# Interface substitutions in a minibinder against a PPOX class enzyme

The target is a PPOX class probable F420-dependent enzyme of the Rv0121 family, from Streptomycetaceae.

Target sequence: MKLASADARTRFASSPVARLATAGADGVPHVVPITFAISGDAVFFAIDHKPKTSWNLRRLRNIRENPHVAVLVDHYAPDWSTLWWSRGDGQAEVWDSGDDRLKAVELLQGKYEQYRDHPPEGPVVIVRVEHWSGWAFTG

Starting binder sequence: NEFETVTEEEHEEIIRELEELLEKMRKSGKSDDDYRIIESLYSKLQKQKSRYVTKAELENIREFVERVEAKQ

This is the structural model for those sequences.
């Protein structure tokens, strides 16, 4: 059953992790898991600290070349009557520094205790979701 | 401000509302997807401090609660 936009968003918000889809100028898709927080229609995640070359990660390069992205959450269990997925389609922006970045990190720390011990040092990516869609086997 | 967080009183209030809704749903024998989502939100909010819950999220939670209540 197709989910209403608000219900898809609610299921997305209740989930611990998501998948991020990006594609750069060449159109080649790239999909990776993300830890995320959400507020309104903003889905955001932090780039974990790695060697300086990590700023050239495929997802960051893709977003800078093409801001259109999708985020996906799904629920799978052997009881298929409980299956659902939720997808946000929107545009990403990158916050390298500033008070807004720090606030986003604080919200991520509220969801993931691991980020309290080791605050992410890289940029925060903000996905401005323009359209929520989803499906559930039954309501 | 899209990241403005809720007060302690607002946080406690929504937790009580979720708890009351869960009890109503249990008494009516509900165990559908809506019940599981409300239960997940309740558990999550009980573990979070108010400074980690945005007003925008609270508004979305209230809208979902209203939709669930309309089905009861």
């Amino acid at each position: 059953m197709k989910l209403a936009s608000a219900d898809a968003r609610t299921r997305f918000a209740s989930s611990p992790v998501a998948r991020l889809a990006t594609a750069g100028a060449d159109g080649v898709p790239h999909v990776v898991p993300i830890t995320f927080a959400i507020s309104g229609d903003a889905v955001f995640f932090a780039i974990d600290h790695k060697p300086k070359t990590s700023w050239n990660l495929r997802r960051l390069r893709n977003i800078r070349e093409n801001p259109h992205v999708a985020v996906l959450v799904d629920h799978y269990a052997p009881d298929w009557s409980t299956l659902w997925w939720s997808r946000g389609d929107g545009q990403a922006e990158v916050w390298d520094s500033g008070d807004d970045r720090l606030k986003a990190v604080e919200l991520l720390q509220g969801k993931y205790e691991q980020y309290r011990d080791h605050p992410p040092e890289g940029p925060v990516v903000i996905v401005r979701v323009e359209h929520w869609s989803g499906w559930a086997f039954t309501g | 401000n899209e990241f403005e967080t809720v007060t302690e009183e607002e946080h406690e209030e929504i937790i009580r509302e979720l708890e009351e809704l869960l009890e109503k749903m249990r008494k009516s024998g509900k165990s559908d997807d809506d019940y599981r989502i409300i239960e997940s939100l309740y558990s999550k909010l009980q573990k979070q401090k108010s400074r980690y819950v945005t007003k925008a999220e609270l508004e979305n939670i209230r809208e979902f609660v209203e939709r669930v209540e309309a089905k009861q």

All structures and effects on binding described here are computational predictions rather than laboratory measurements.

## Helix 3 and the amino-terminal loop

The first mutant, Q48M with E57L, is predicted to perform better against the target than the starting design. In binder helix 3, E57 forms a salt bridge with target R9 and a hydrogen bond to the backbone of target G40; leucine gives up both and only grazes the surface. The binder's loop residue M48 settles against target G110, while helix 2 gains contacts with target S14 and W84. These gains may outweigh the lost polar bonds, although neither substitution can be credited alone. The mutant becomes the parent sequence, the best design so far and the basis for further changes.

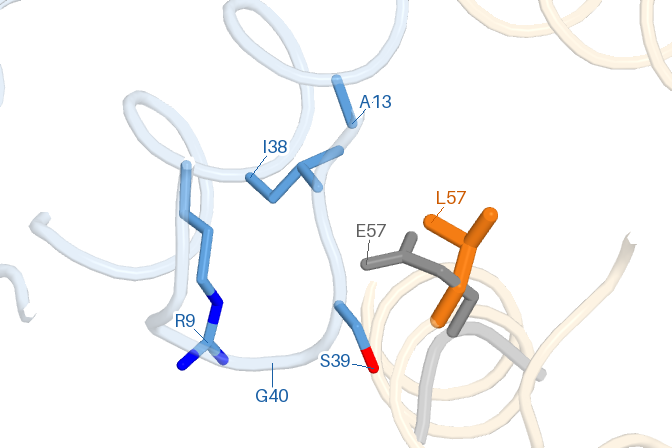
E57L beside target R9, I38, S39 and G40, with the old side chain gray, the new one orange and target residues blue. These views use one predicted model apiece and draw its polar contacts as dashes; the text goes by what most predictions agree on, which may be fewer bonds.

When R36T and F64T are applied, predicted binding weakens sharply. Binder F64 rests against target D7 and T10, whereas the smaller threonine reaches only T10, albeit with a hydrogen bond. In helix 2, position 36 loses its faint contact with target T82, and the links from I37 to target W84 and from S40 to the target S14 backbone disappear. Either helix could account for the decline, and the parent sequence stands.

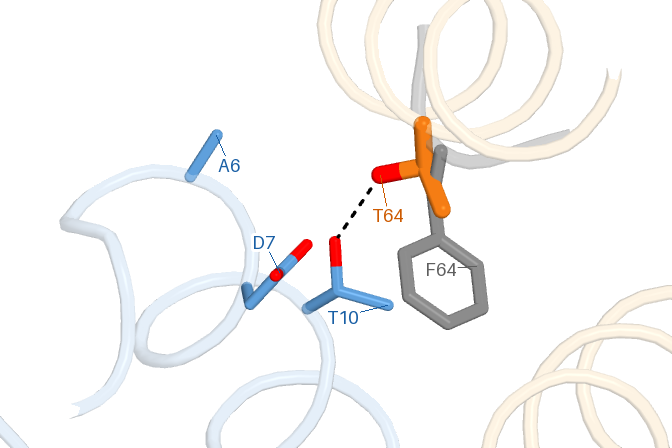
F64T near target A6, D7 and T10.

In terms of modelled binding, T5A with R67Y is a step backward from the parent sequence, and is discarded. Tyrosine lies against target A4 and D7 but, being neutral, cannot replace the salt bridge from binder R67 to D7. That lost charge pair is a plausible cause, though T5A also removes a light touch on target K103 and L107, and the same two helix 2 links disappear again.

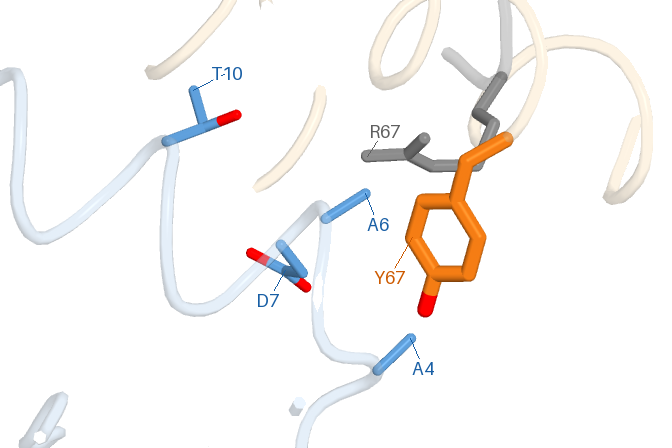
R67Y with target A4, A6, D7 and T10.

With E2I and N60D in the binder, computed affinity rises. Binder position 2 keeps its backbone hydrogen bond to target S39 and exchanges a salt bridge with target R128 for nonpolar contact with target F44. At position 60, aspartate preserves the shape of asparagine while turning a hydrogen bond with target R9 into a salt bridge, although binder E63 loses its own bridge to that arginine. Both new side chains appear to suit their partners, and both enter the parent sequence.

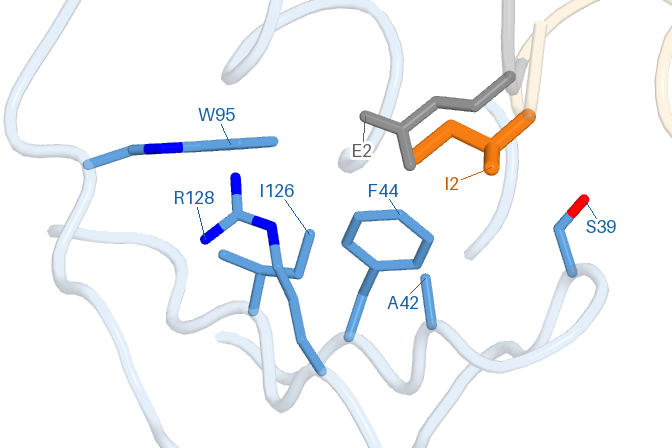
E2I among target S39, A42, F44, W95, I126 and R128.

The S40H and A56T mutant is expected to associate less readily than this new parent sequence, and is set aside. Threonine adds hydrogen bonds to target S39 and the backbone of target G40. The bulkier histidine, however, loses the serine's hydrogen bond to the target S14 backbone, and binder I37 also parts from S14. The new bonds from helix 3 apparently fail to offset the disturbance in helix 2.

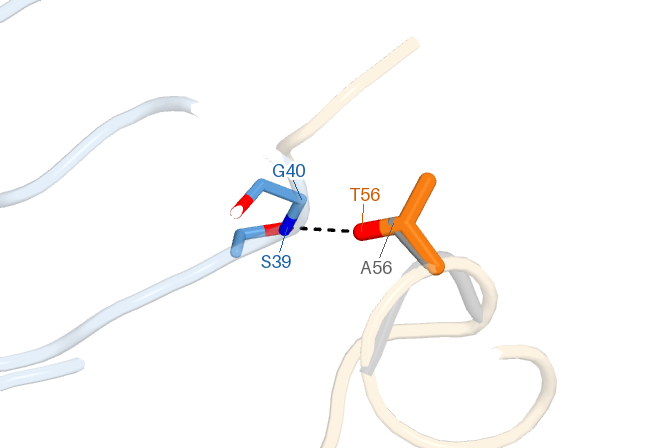
A56T next to target S39 and G40.

For R36K with R67F, the predicted consequence is a loss in binding, so neither is retained. Lysine keeps the charge at binder position 36 but not the contact with target T82. Phenylalanine merely brushes target D7, which again suggests that an aromatic ring is a poor substitute for arginine opposite this carboxylate.

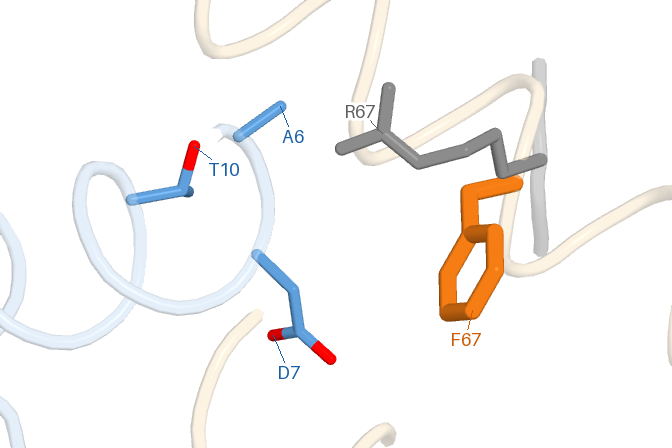
R67F near target A6, D7 and T10.

Against the target, the F3Y and R36Y mutant is modelled to perform worse than the parent sequence, which is kept. Binder F3 nestles among target F44, W95, D100, K103, A104 and L107. Tyrosine holds only F44, K103 and L107 of these, perhaps because its hydroxyl is hard to accommodate in a snug, largely nonpolar site. Binder Y36 also loses contact with target T82, so the cost may be shared.

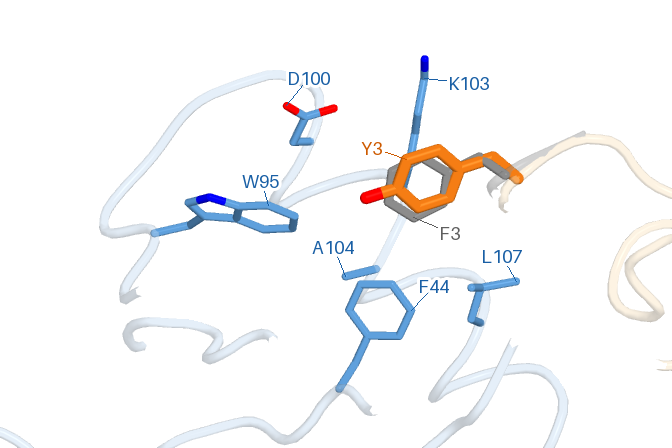
F3Y among target F44, W95, D100, K103, A104 and L107.

When D60F and R67S are applied, binding is expected to weaken. Phenylalanine spreads across target R9, T10, A13, I38 and G40, but the salt bridges from binder D60 to target R9 and from binder R67 to target D7 both vanish. Neither the broader contact nor a restored bridge from binder E63 to target R9 seems to compensate, and the pair is dropped.

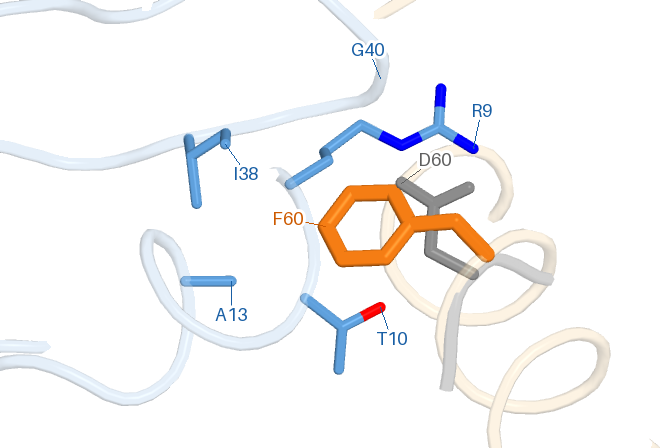
D60F with target R9, T10, A13, I38 and G40.

## Helix 2 and its surroundings

In terms of predicted binding, R36Q with K44Q is an improvement over the parent sequence. Binder Q36 leaves target T82 to lie against target H75 and hydrogen-bond to target W84, whereas threonine, lysine and tyrosine at this position find no steady partner. The reach and hydrogen-bonding ability of glutamine may explain the difference. At binder position 44, the hydrogen bond moves from the target's S14 backbone to its A13 backbone, and contact with target K111 replaces contact with target S14 and S15. The two contributions cannot be separated, and both substitutions are carried forward.

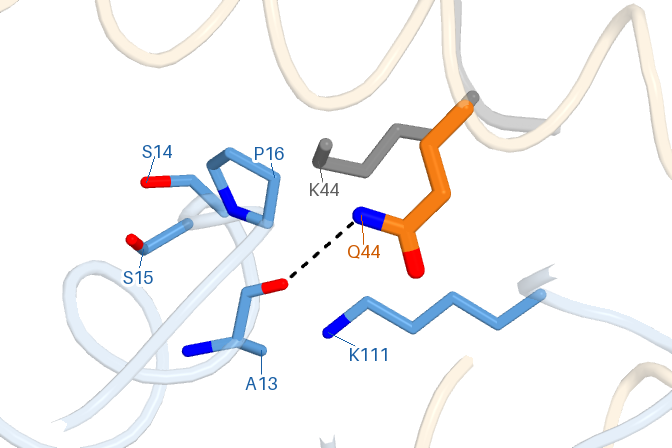
K44Q beside target A13, S14, S15, P16 and K111.

With K24L and S31L in the binder, computed affinity holds. Position 24 in helix 1 has no lasting contact with the target before or after, and position 31 in the following loop loses only a glancing contact with target T82. Hydrophobic side chains presumably add little without a surface to meet, and the parent sequence is unchanged.

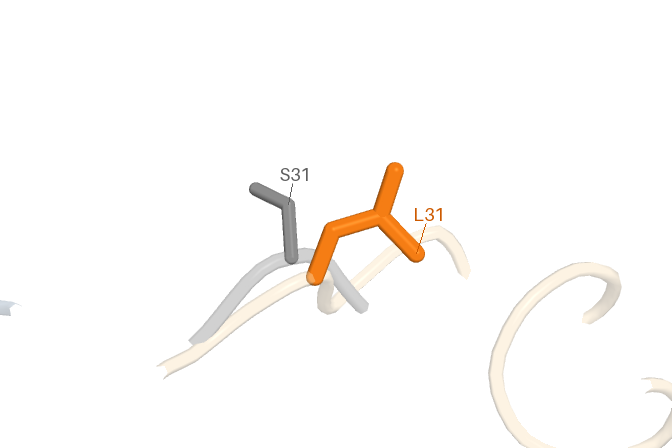
S31L, with no target residue close enough to be drawn.

The E8K and I37V mutant is predicted to associate about as readily as the parent sequence, and is not adopted. The charge reversal in helix 1 engages nothing on the target. Valine, which is β-branched like isoleucine but one carbon smaller, maintains the contacts with target R11 and W84.

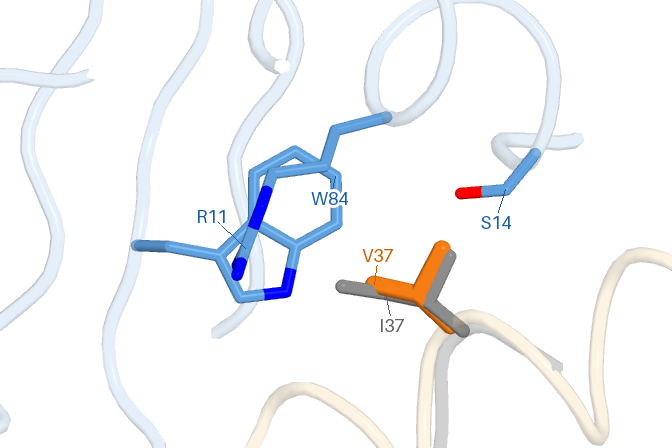
I37V near target R11, S14 and W84.

For I37L with L57M, the modelled consequence is a large loss in binding, and the mutant is rejected. Binder L37 keeps target R11 but loses target W84; binder Q36 also lets go of target H75 and W84, and binder D33 of target T82. Methionine at position 57 remains as marginal to the interface as leucine. Set beside the valine result, this suggests that β-branching at position 37 helps seat helix 2, although an effect of L57M cannot be excluded.

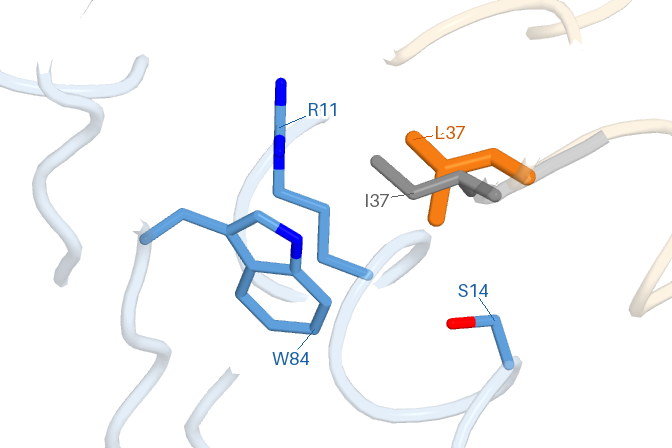
I37L near target R11, S14 and W84.

Against the target, the S40N and K47R mutant is computed to perform on par with the parent sequence, which stays in place. Asparagine rests against target S14 just as serine now does. Binder R47 gains a hydrogen bond through its backbone to target R116, while binder D33 loses contact with target T82, with no evident net effect.

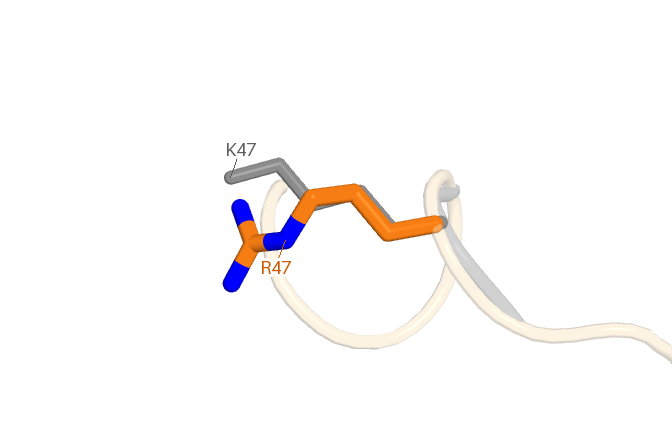
K47R, with no target residue close enough to be drawn.

## Contacts around target S39 and the helix bearing target R11

When A56M and L57W are applied, binding is predicted to weaken, and neither is kept. Methionine reaches target G40, but tryptophan, for all its size, only skims target A13, I38 and S39. Elsewhere, binder S40 loses contact with target S14, and binder Q44 trades target K111 for a hydrogen bond to the target S14 backbone. The local contacts do not explain the decline, though added bulk may shift how the binder sits.

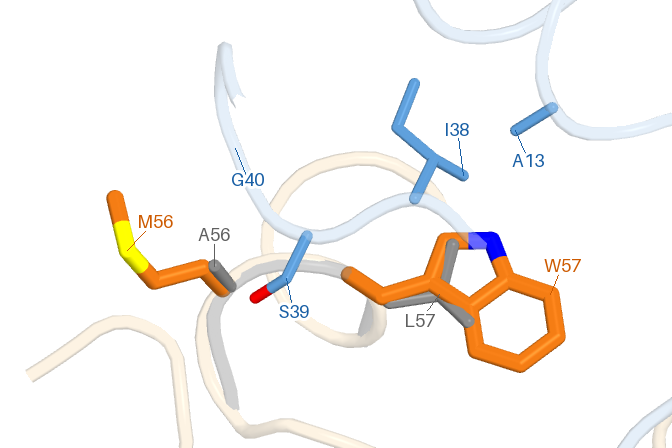
L57W and A56M beside target A13, I38, S39 and G40.

In terms of expected binding, S31M with D34S is neither a gain nor a loss, and the parent sequence remains. The original residues make only fleeting contact with target T82 and R11, respectively, and their replacements make no steady contact. Both positions therefore appear peripheral.

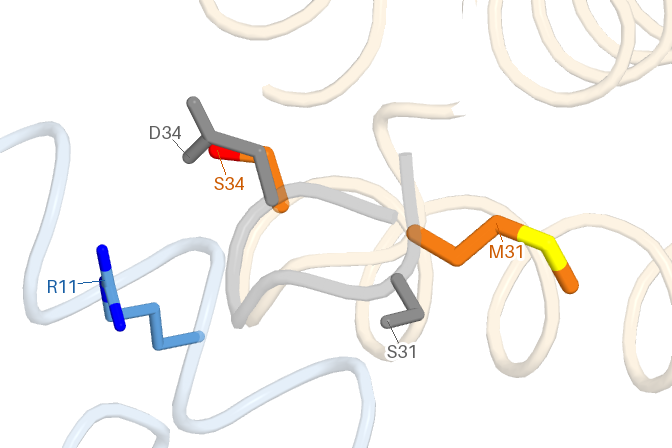
D34S and S31M with target R11.

With I2V and L41Q in the binder, modelled affinity falls. Valine keeps the backbone hydrogen bond to target S39 but lies against that serine instead of reaching target F44. Polar glutamine loosens the contact that binder L41 makes with target S14, and binder Q44 and D60 also lose contacts. Poorer nonpolar fit at either substituted site could be responsible, and the mutant is not retained.

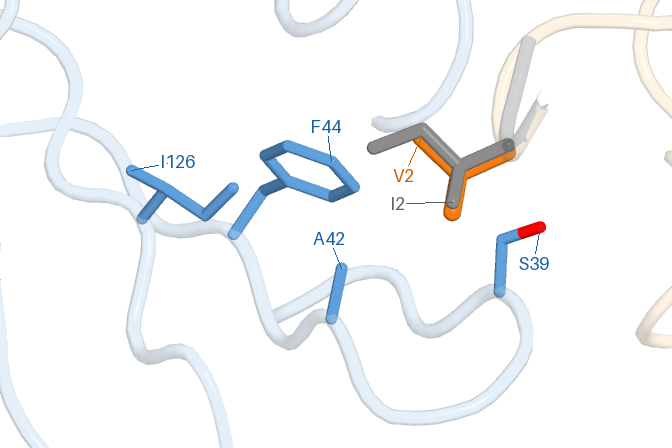
I2V among target S39, A42, F44 and I126.

## The interface as a whole

The best design carries E2I, R36Q, K44Q, Q48M, E57L and N60D. It is predicted to bind far better than the starting design, and its interface is modelled with confidence.

Final binder sequence: NIFETVTEEEHEEIIRELEELLEKMRKSGKSDDDYQIIESLYSQLQKMKSRYVTKALLEDIREFVERVEAKQ

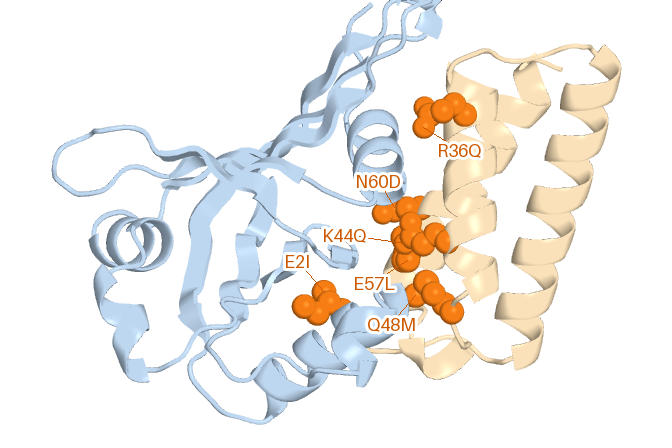
The whole final complex, with the target pale blue, the binder pale orange and side chains that differ from the start as orange spheres.

Because the substitutions come in pairs, preferences at single positions are inferences. In the binder's amino-terminal loop, the predictions favor isoleucine at position 2, long enough to reach target F44, and phenylalanine at 3, in the site lined by target F44, W95 and L107. Along helix 2, they favor glutamine at 36 facing target H75 and W84, a β-branched hydrophobic residue at 37, leucine at 41 and glutamine at 44, with serine or asparagine acceptable at 40. The next loop places M48 and Y52 against target G110, and T54 against target S39 and L107. On helix 3, the favored arrangement is aspartate at 60 opposite target R9, phenylalanine at 64 over target T10 and arginine at 67 opposite target D7.

The predictions argue against a hydroxyl on the ring at binder position 3, leucine at 37, histidine at 40, added bulk at 56 and 57, a small polar residue at 64 and removal of the charges at 60 and 67. The changes tried at peripheral positions 8, 24, 31 and 34 bring no predicted benefit. A new local contact is favored chiefly when the rest of the interface, especially helix 2, stays seated.